The target is the DUF1659 domain-containing protein from Lentilactobacillus.

Target sequence: MSNRAWMKSNVTYTFVGEGHEKGVKHSFAHIAQNVSADQIVDFAGVLKELTGDRVIDATIATTDHVGVE

The binder is a minibinder of 88 residues, and each variant below is compared with the template, meaning the best design so far.

Starting binder, the first template: SILKLSEEDKAELRELILAAFFEEDPDEDGEDPEEKLREFLVENLGEEKADSILEKILKFIREFVDPDATRKEAREFAAKIASVVEDQ

Modelled complex:
Amino acid sequence: MSNRAWMKSNVTYTFVGEGHEKGVKHSFAHIAQNVSADQIVDFAGVLKELTGDRVIDATIATTDHVGVE
Amino acid sequence: SILKLSEEDKAELRELILAAFFEEDPDEDGEDPEEKLREFLVENLGEEKADSILEKILKFIREFVDPDATRKEAREFAAKIASVVEDQ
């Protein structure tokens, strides 16, 4: 039996710019379950405007519960 | 388009995002938190970008954050935005 349910999501962005040319990562927890790639990209645009950095990568990590009974 | 914020400005940005997101009442200063955040963004990004960014920040926090997140968890998300700016 598979009793698999979403538990949490987080998105990690990689920023490149002055002082961190090799990249620095920032993770945002508490992301909604069904966040789309378009939303992730749109928010990257907000972060780009706030920081002046390029956002060169975004990853999403999702954790599910699995019922064992 | 930004930002070499001082430590005081970074702390101010964090508090303005939190206050605007949670629609906190004007306090002793009598100013609307959302308008304070807008003014901060205008000073740092220019008027056109500030309006767009303000709208997106508020919309995305409400739509992008887990709707079942506690107030503390939503506050952590908003504070992370300010921390990203700080890491300049």

Every structure and every outcome here is computed: the comparisons reflect how good an interface is predicted to be, and no experiment stands behind them.

What happens if three contact residues change together, Ile53→Arg + Glu73→Gln + Glu76→Leu? In the template, Ile53 on the binder's helix 3 rests against target Glu49. On helix 4, Glu73 lies against target His30 and Glu76 hydrogen-bonds to it.

Prediction: predicted affinity is lower, and the template stays. The model finds no reliable placement for this variant, so there are no new contacts to read. The three mutations come as a set, and nothing here says which one does the damage.

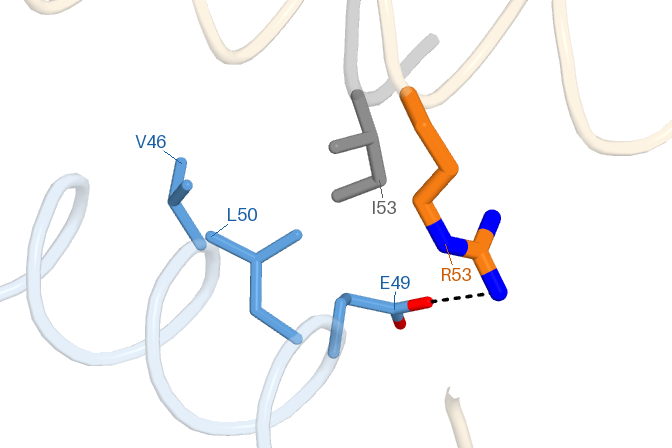
Ile53→Arg in close-up, with the old side chain in gray, the new one in orange, and target residues Val46, Glu49 and Leu50 in blue. Each close-up shows one of several predicted models, with close polar atoms joined by dashes; the text counts only contacts that most of the models share.

Can a large aromatic do more at the same helix 3 position? The mutation is Ile53→Trp, replacing a side chain that touches only target Glu49.

Prediction: predicted affinity is about the same, so the template is unchanged. Trp53 hydrogen-bonds to target Glu49 and reaches Leu50 as well, but binder Lys49 loses its salt bridge with that same Glu49. A plausible reading is that the gain and the loss roughly cancel.

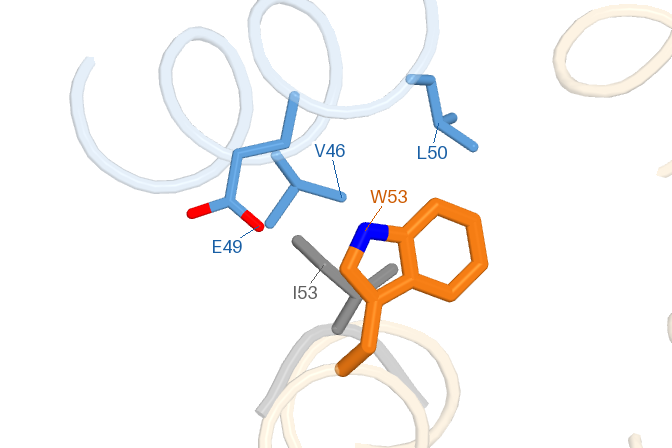
Ile53→Trp beside target residues Val46, Glu49 and Leu50.

Does it matter which positive residue faces target Glu49? Lys49, on binder helix 3, forms a salt bridge with it, and the mutation is Lys49→Arg.

Prediction: no real change in predicted affinity, and the template remains. Arg49 makes the same salt bridge. Both side chains carry a positive charge, which is probably what this acidic spot responds to.

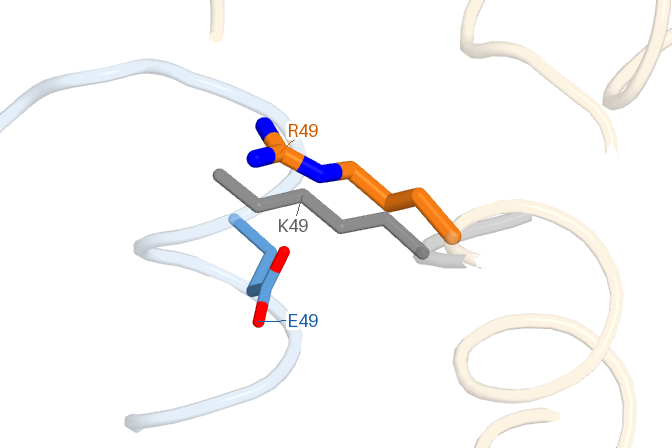
Lys49→Arg facing target residue Glu49.

Is there room for a greasy side chain in the loop before helix 4? Ala69 has no lasting contact with the target, and the mutation is Ala69→Leu.

Prediction: predicted affinity stays level, and the mutation is not carried forward. Leu69 only grazes target His30. Elsewhere, three binder contacts disappear: Lys4 with target Glu18, Phe60 with Val46, and Glu76 with His30. The slight new touch may simply be too little to outweigh them.

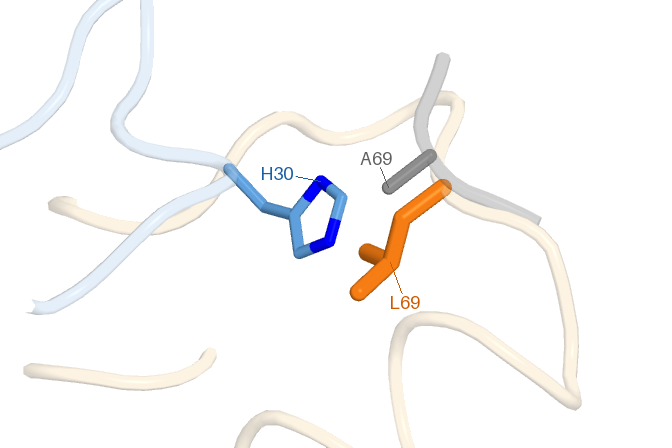
Ala69→Leu near target residue His30.

What if a charged helix 4 residue becomes aromatic? Lys80 hydrogen-bonds to target His26 and lies along His26 and Phe28. The mutation is Lys80→Phe.

Prediction: the variant comes out about even with the template, which stays. Phe80 covers more of the target, meeting Tyr13, His26, Ser27, Phe28 and Phe43. It gives up the Lys80 hydrogen bond, though binder Ser83 now makes one to His26. Binder Val84 loses Phe28, Asp66 loses Trp6, and Lys4 loses its salt bridge with Glu18, while Val65 gains Phe28. The broader aromatic contact is perhaps offset by these losses.

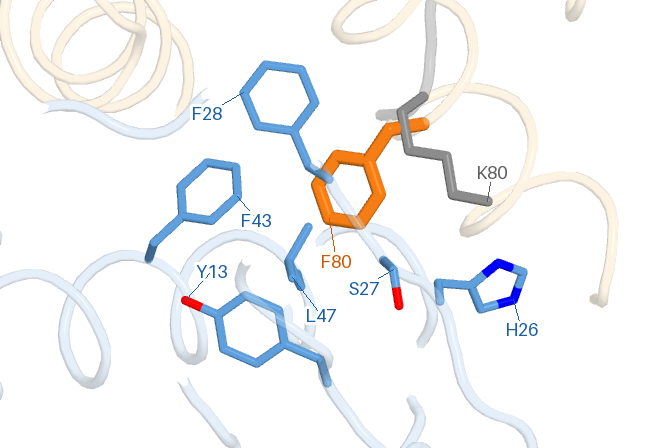
Lys80→Phe among target residues Tyr13, His26, Ser27, Phe28, Phe43 and Leu47.

How does the template respond to Val65→Thr + Glu73→Leu + Asp87→Ser? Val65, in the loop after helix 3, lightly touches target His30, Ile31 and Ala32. On helix 4, Glu73 lies against His30, and Asp87 hydrogen-bonds to His26.

Prediction: predicted affinity is lower, and the template holds. Again the model gives no dependable placement, so the contacts cannot explain the drop. Nor can it be pinned on any one of the three mutations.

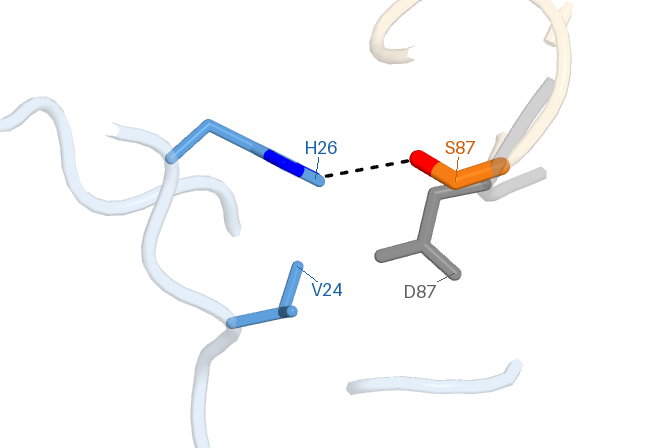
Asp87→Ser near target residues Val24 and His26.

Do two added lysines help, one at each end of the interface? The mutations are Leu3→Lys + Glu73→Lys. Leu3, in the binder's first loop, rests on target Leu50, and Glu73 on helix 4 lies against His30.

Prediction: predicted affinity is essentially unchanged, and neither mutation is kept. Lys3 loses its hold on Leu50, while Lys73 still sits against His30. Binder Ile57 picks up target Val46 just as Phe60 lets it go. As a pair, the swaps seem tolerated, but their separate effects stay hidden.

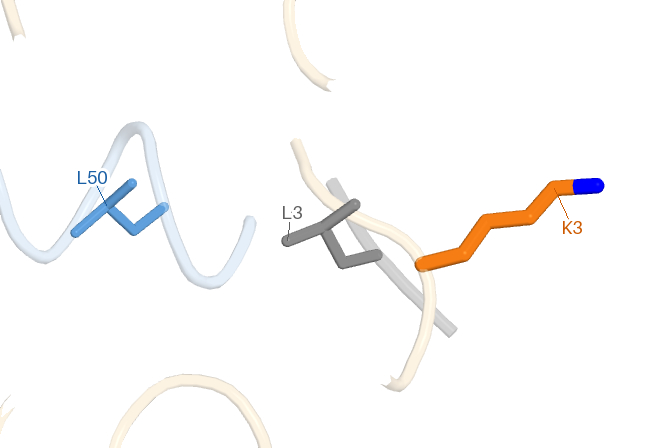
Leu3→Lys near target residue Leu50.

How much does the size of residue 65 count? Val65 only brushes target His30, Ile31 and Ala32, and the mutation is Val65→Ala.

Prediction: predicted affinity hardly moves, and the template stays. Ala65 brushes the same three residues. Binder Phe64 gains target Val11, Phe77 loses Phe43, and the Lys4 salt bridge with Glu18 is gone. A side chain with so little contact probably has little to lose when trimmed.

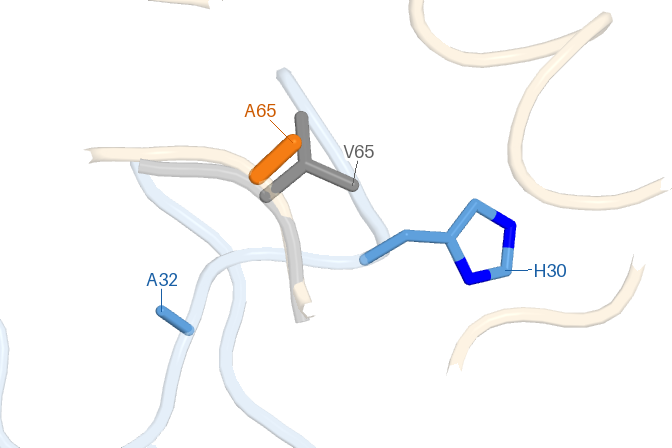
Val65→Ala near target residues His30 and Ala32.

What do three small polar residues do near the binder's C-terminal end and in the loop after helix 3? The mutations are Val65→Thr + Val84→Thr + Gln88→Asn. Val65 makes only light contacts. Val84, on helix 4, rests on target Phe15, His26 and Phe28. Gln88 touches Thr51 and hydrogen-bonds to its backbone.

Prediction: predicted affinity is higher, and all three mutations enter the template. Asn88 hydrogen-bonds to target His26 and Asp53 and also touches His20 and Thr51. Thr84 keeps Phe15 and His26 but not Phe28, and Thr65 grazes only Ala32. The Lys4 salt bridge with Glu18 is lost. The new polar contacts at 88 fit the gain, though the three mutations are not separated.

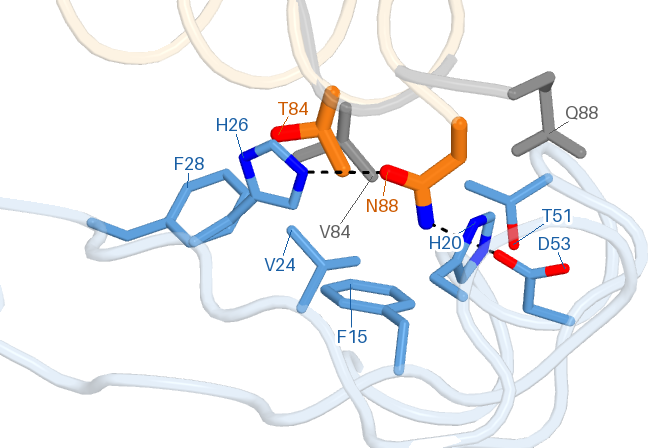
Gln88→Asn and Val84→Thr among target residues Phe15, His20, Val24, His26, Phe28, Thr51 and Asp53.

Is the negative charge at the end of helix 3 needed? In the new template, Glu63 just touches target Ala32 and Gln39. The mutation is Glu63→Asn.

Prediction: predicted affinity is about the same, and the template does not change. Asn63 touches the same two residues just as lightly. The charge itself appears to matter little here.

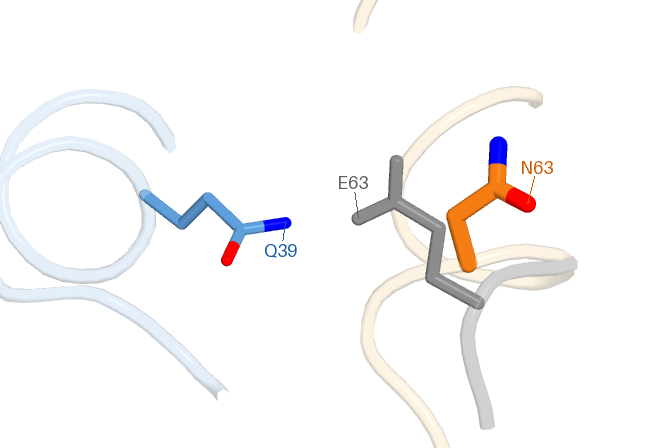
Glu63→Asn near target residue Gln39.

What does the acidic side chain at loop position 66 contribute? Asp66 has no lasting contact with the target in this template, and the mutation is Asp66→Ala.

Prediction: predicted affinity stays where it is, and so does the template. Ala66 shows a hydrogen bond between its backbone and that of target His30. Such a bond does not use the side chain, so the acidic group is probably dispensable.

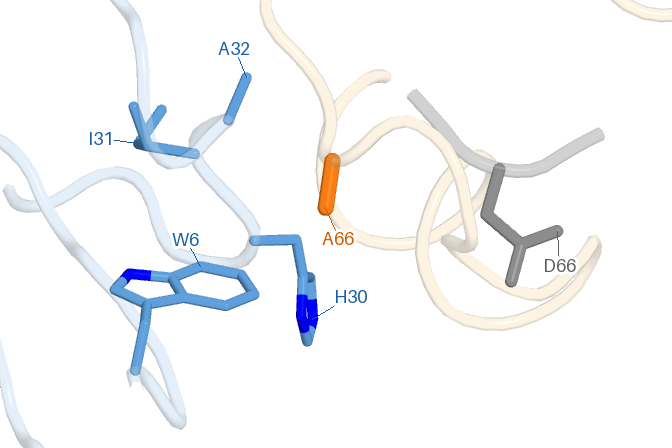
Asp66→Ala with the old binder laid onto the new pose, near target residues Trp6, His30, Ile31 and Ala32.

Could a big aromatic make more of position 88? Asn88 touches target His20 and Thr51 and hydrogen-bonds to His26 and Asp53. The mutation is Asn88→Tyr.

Prediction: predicted affinity is far lower, and Asn88 stays in the template. Tyr88 keeps only the contact with His20. The likely reason is that its larger ring does not replace the hydrogen bonds of the compact, polar asparagine.

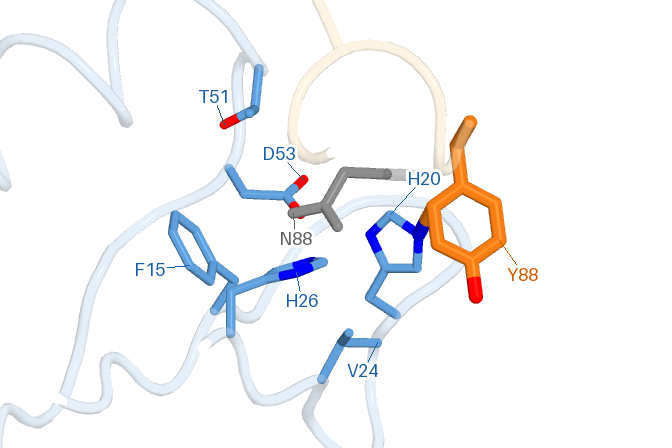
Asn88→Tyr among target residues Phe15, His20, Val24, His26, Thr51 and Asp53.

What if a large aromatic on helix 3 is cut back to almost nothing? Phe60 rests on target Gln39 and Phe43, and the mutation is Phe60→Ala.

Prediction: predicted affinity is higher, and Ala60 joins the template. Ala60 still meets Phe43 but no longer Gln39. Fewer contacts do not explain a gain; relief of crowding by the smaller side chain is one possibility, no more than that.

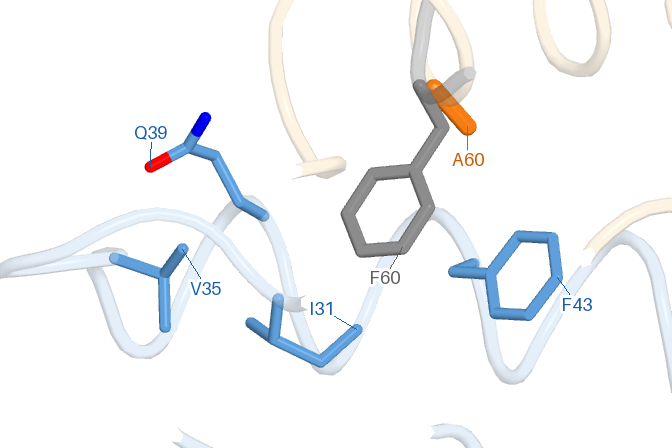
Phe60→Ala near target residues Ile31, Val35, Gln39 and Phe43.

Can the end of helix 3 take a positive charge? The mutations are Glu63→Asp + Phe64→Arg + Glu73→Ala. Glu63 makes light contacts. Phe64 rests on target Ile31, Val35, Gln39, Ile40 and Phe43, and its backbone bonds to that of Ala32. Glu73 lies against His30.

Prediction: predicted affinity is far lower, and the template is kept. The model offers no trustworthy placement. A charged arginine looks ill suited to the mostly greasy surroundings of Phe64, but the other two mutations cannot be ruled out as contributors.

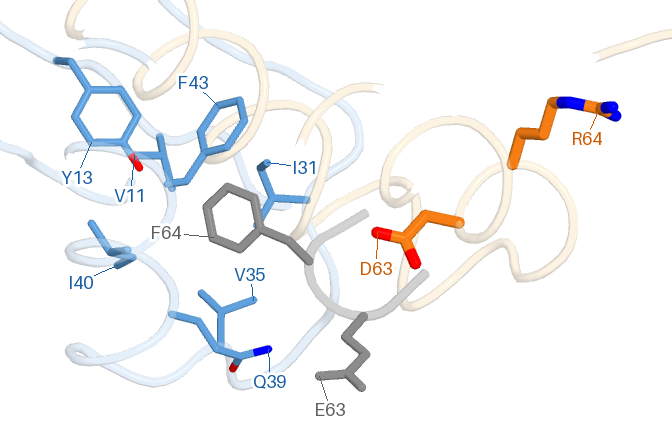
Phe64→Arg and Glu63→Asp, with the variant laid onto the earlier design's pose, near target residues Val11, Tyr13, Ile31, Val35, Gln39, Ile40 and Phe43.

What do two leucines do together, Ile57→Leu + Ala69→Leu? Ile57 on helix 3 rests on target Val46, while Ala69 in the loop before helix 4 has no lasting contact.

Prediction: predicted affinity is higher, and both mutations are carried forward. Leu57 keeps Val46, and Leu69 now sits firmly against His30. Binder Lys56 trades its contact with Val46 for a salt bridge with Glu49. Added greasy contact may help, but the credit cannot be divided; Ala69→Leu alone, on the starting design, makes no clear difference.

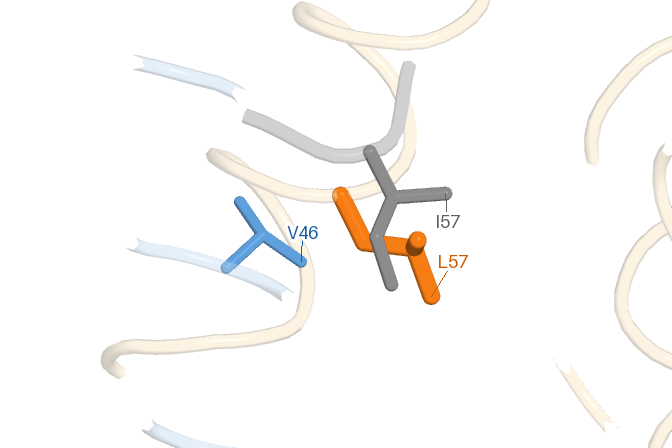
Ile57→Leu against target residue Val46.

Does the greasy site at position 64 need an aromatic ring? Phe64 touches target Val11, Ile31, Val35, Gln39, Ile40 and Phe43, with a backbone-to-backbone hydrogen bond to Ala32. The mutation is Phe64→Leu.

Prediction: predicted affinity is higher, and Leu64 becomes part of the template. It keeps Ile31, Gln39, Ile40, Phe43 and the bond to Ala32, while letting go of Val11 and Val35. Binder Glu63 now rests on Gln39 instead of bonding to it through its backbone. A smaller greasy side chain perhaps fits more comfortably, although the contact list alone does not show why it gains.

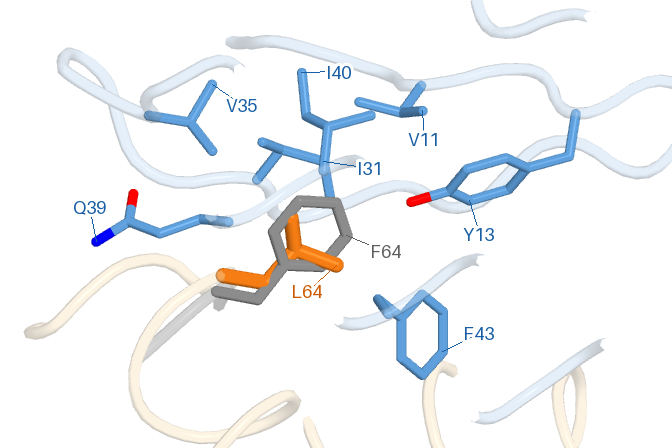
Phe64→Leu among target residues Val11, Tyr13, Ile31, Val35, Gln39, Ile40 and Phe43.

Does Asp66→Ala behave differently on this updated template? Here Asp66 already has a backbone-to-backbone hydrogen bond with target His30.

Prediction: predicted affinity is about the same, and Asp66 stays. Ala66 makes the identical bond. The side chain again seems to add little.

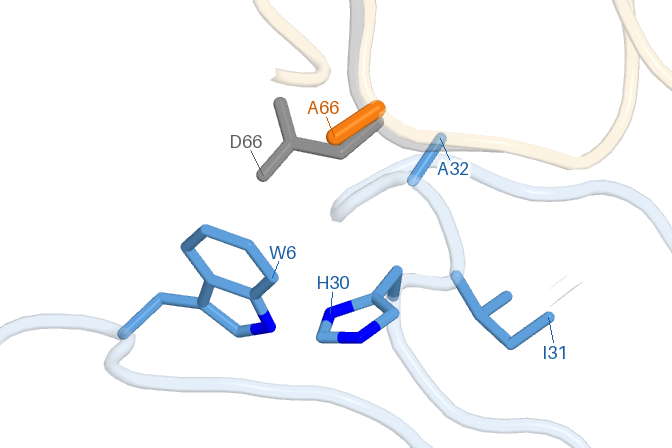
Asp66→Ala on the updated template, near target residues Trp6, His30, Ile31 and Ala32.

What if the charge at position 56 is reversed? Lys56, on helix 3, forms a salt bridge with target Glu49, and the mutation is Lys56→Glu.

Prediction: predicted affinity is far lower, and the template keeps Lys56. Glu56 has no lasting contact, and the whole binder shifts. Binder Ile2 moves its backbone hydrogen bond from target Thr51 to Glu49 and leaves Thr51 and Gly52, while Leu3 gains Leu50 and Glu7 gains Gly19. Repulsion between two negative charges is the likely cause.

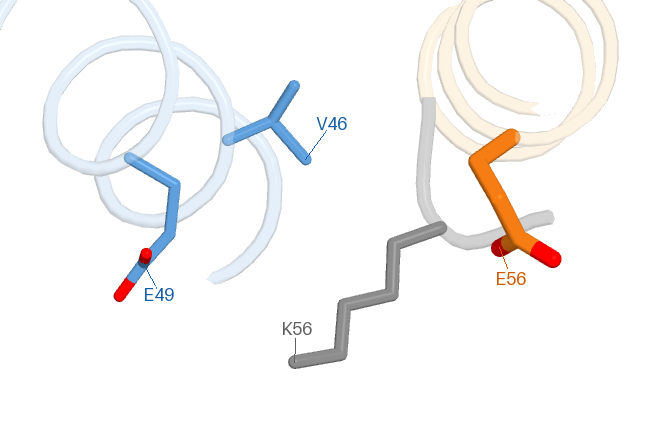
Lys56→Glu near target residues Val46 and Glu49.

Can an aromatic on helix 4 take on a hydroxyl group? Phe77 rests on target Phe28 and Phe43, and the mutation is Phe77→Tyr.

Prediction: predicted affinity is lower, and the template keeps Phe77. Tyr77 holds both contacts and adds Ala29, while binder Leu64 gains Val35. Contact is not what is missing; the added polar group may be unwelcome in greasy surroundings.

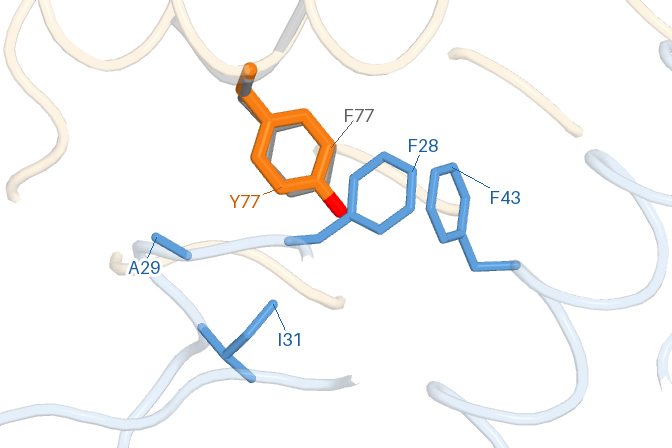
Phe77→Tyr near target residues Phe28, Ala29, Ile31 and Phe43.

The best design overall is the variant that adds Phe64→Leu. It also carries Ile57→Leu, Phe60→Ala, Val65→Thr, Ala69→Leu, Val84→Thr and Gln88→Asn, and its predicted affinity is far higher than that of the starting design.

Final binder sequence: SILKLSEEDKAELRELILAAFFEEDPDEDGEDPEEKLREFLVENLGEEKADSILEKLLKAIRELTDPDLTRKEAREFAAKIASTVEDN

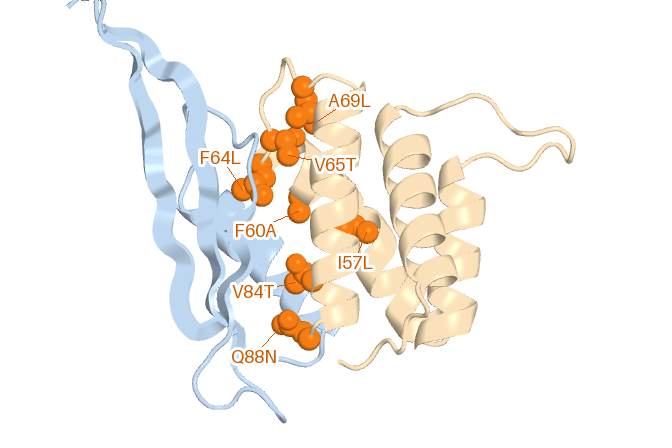
The whole final complex, with the target in pale blue, the binder in pale orange, and the side chains that differ from the start as orange spheres.

What, then, does this target want from a binder? The predictions favor a greasy helix 3 and helix 4 surface against target Ile31, Ile40, Phe43 and Phe28. Leucine does better than phenylalanine at 64, and phenylalanine better than tyrosine at 77. At 60, small alanine is preferred to phenylalanine, so filling every space is not the goal. Leucines at 57 and 69 help as a pair, touching Val46 and His30.

Around this core, charge and polarity need matching. Position 56 calls for a positive side chain facing target Glu49, and a negative one there is strongly disfavored. At 49, lysine and arginine serve equally well. Position 88 suits asparagine, which can bond to His26 and Asp53, and tyrosine is a poor substitute. Threonines at 65 and 84 arrive with that asparagine, so their own value is unproven.

Other positions are forgiving: alanine at 66, asparagine at 63 and phenylalanine at 80 each leave the prediction about level. The predictions advise against arginine at 64, though it was tried only alongside other changes, and against altering several contact residues at once around His30, where two such sets fare worse with no single culprit identified.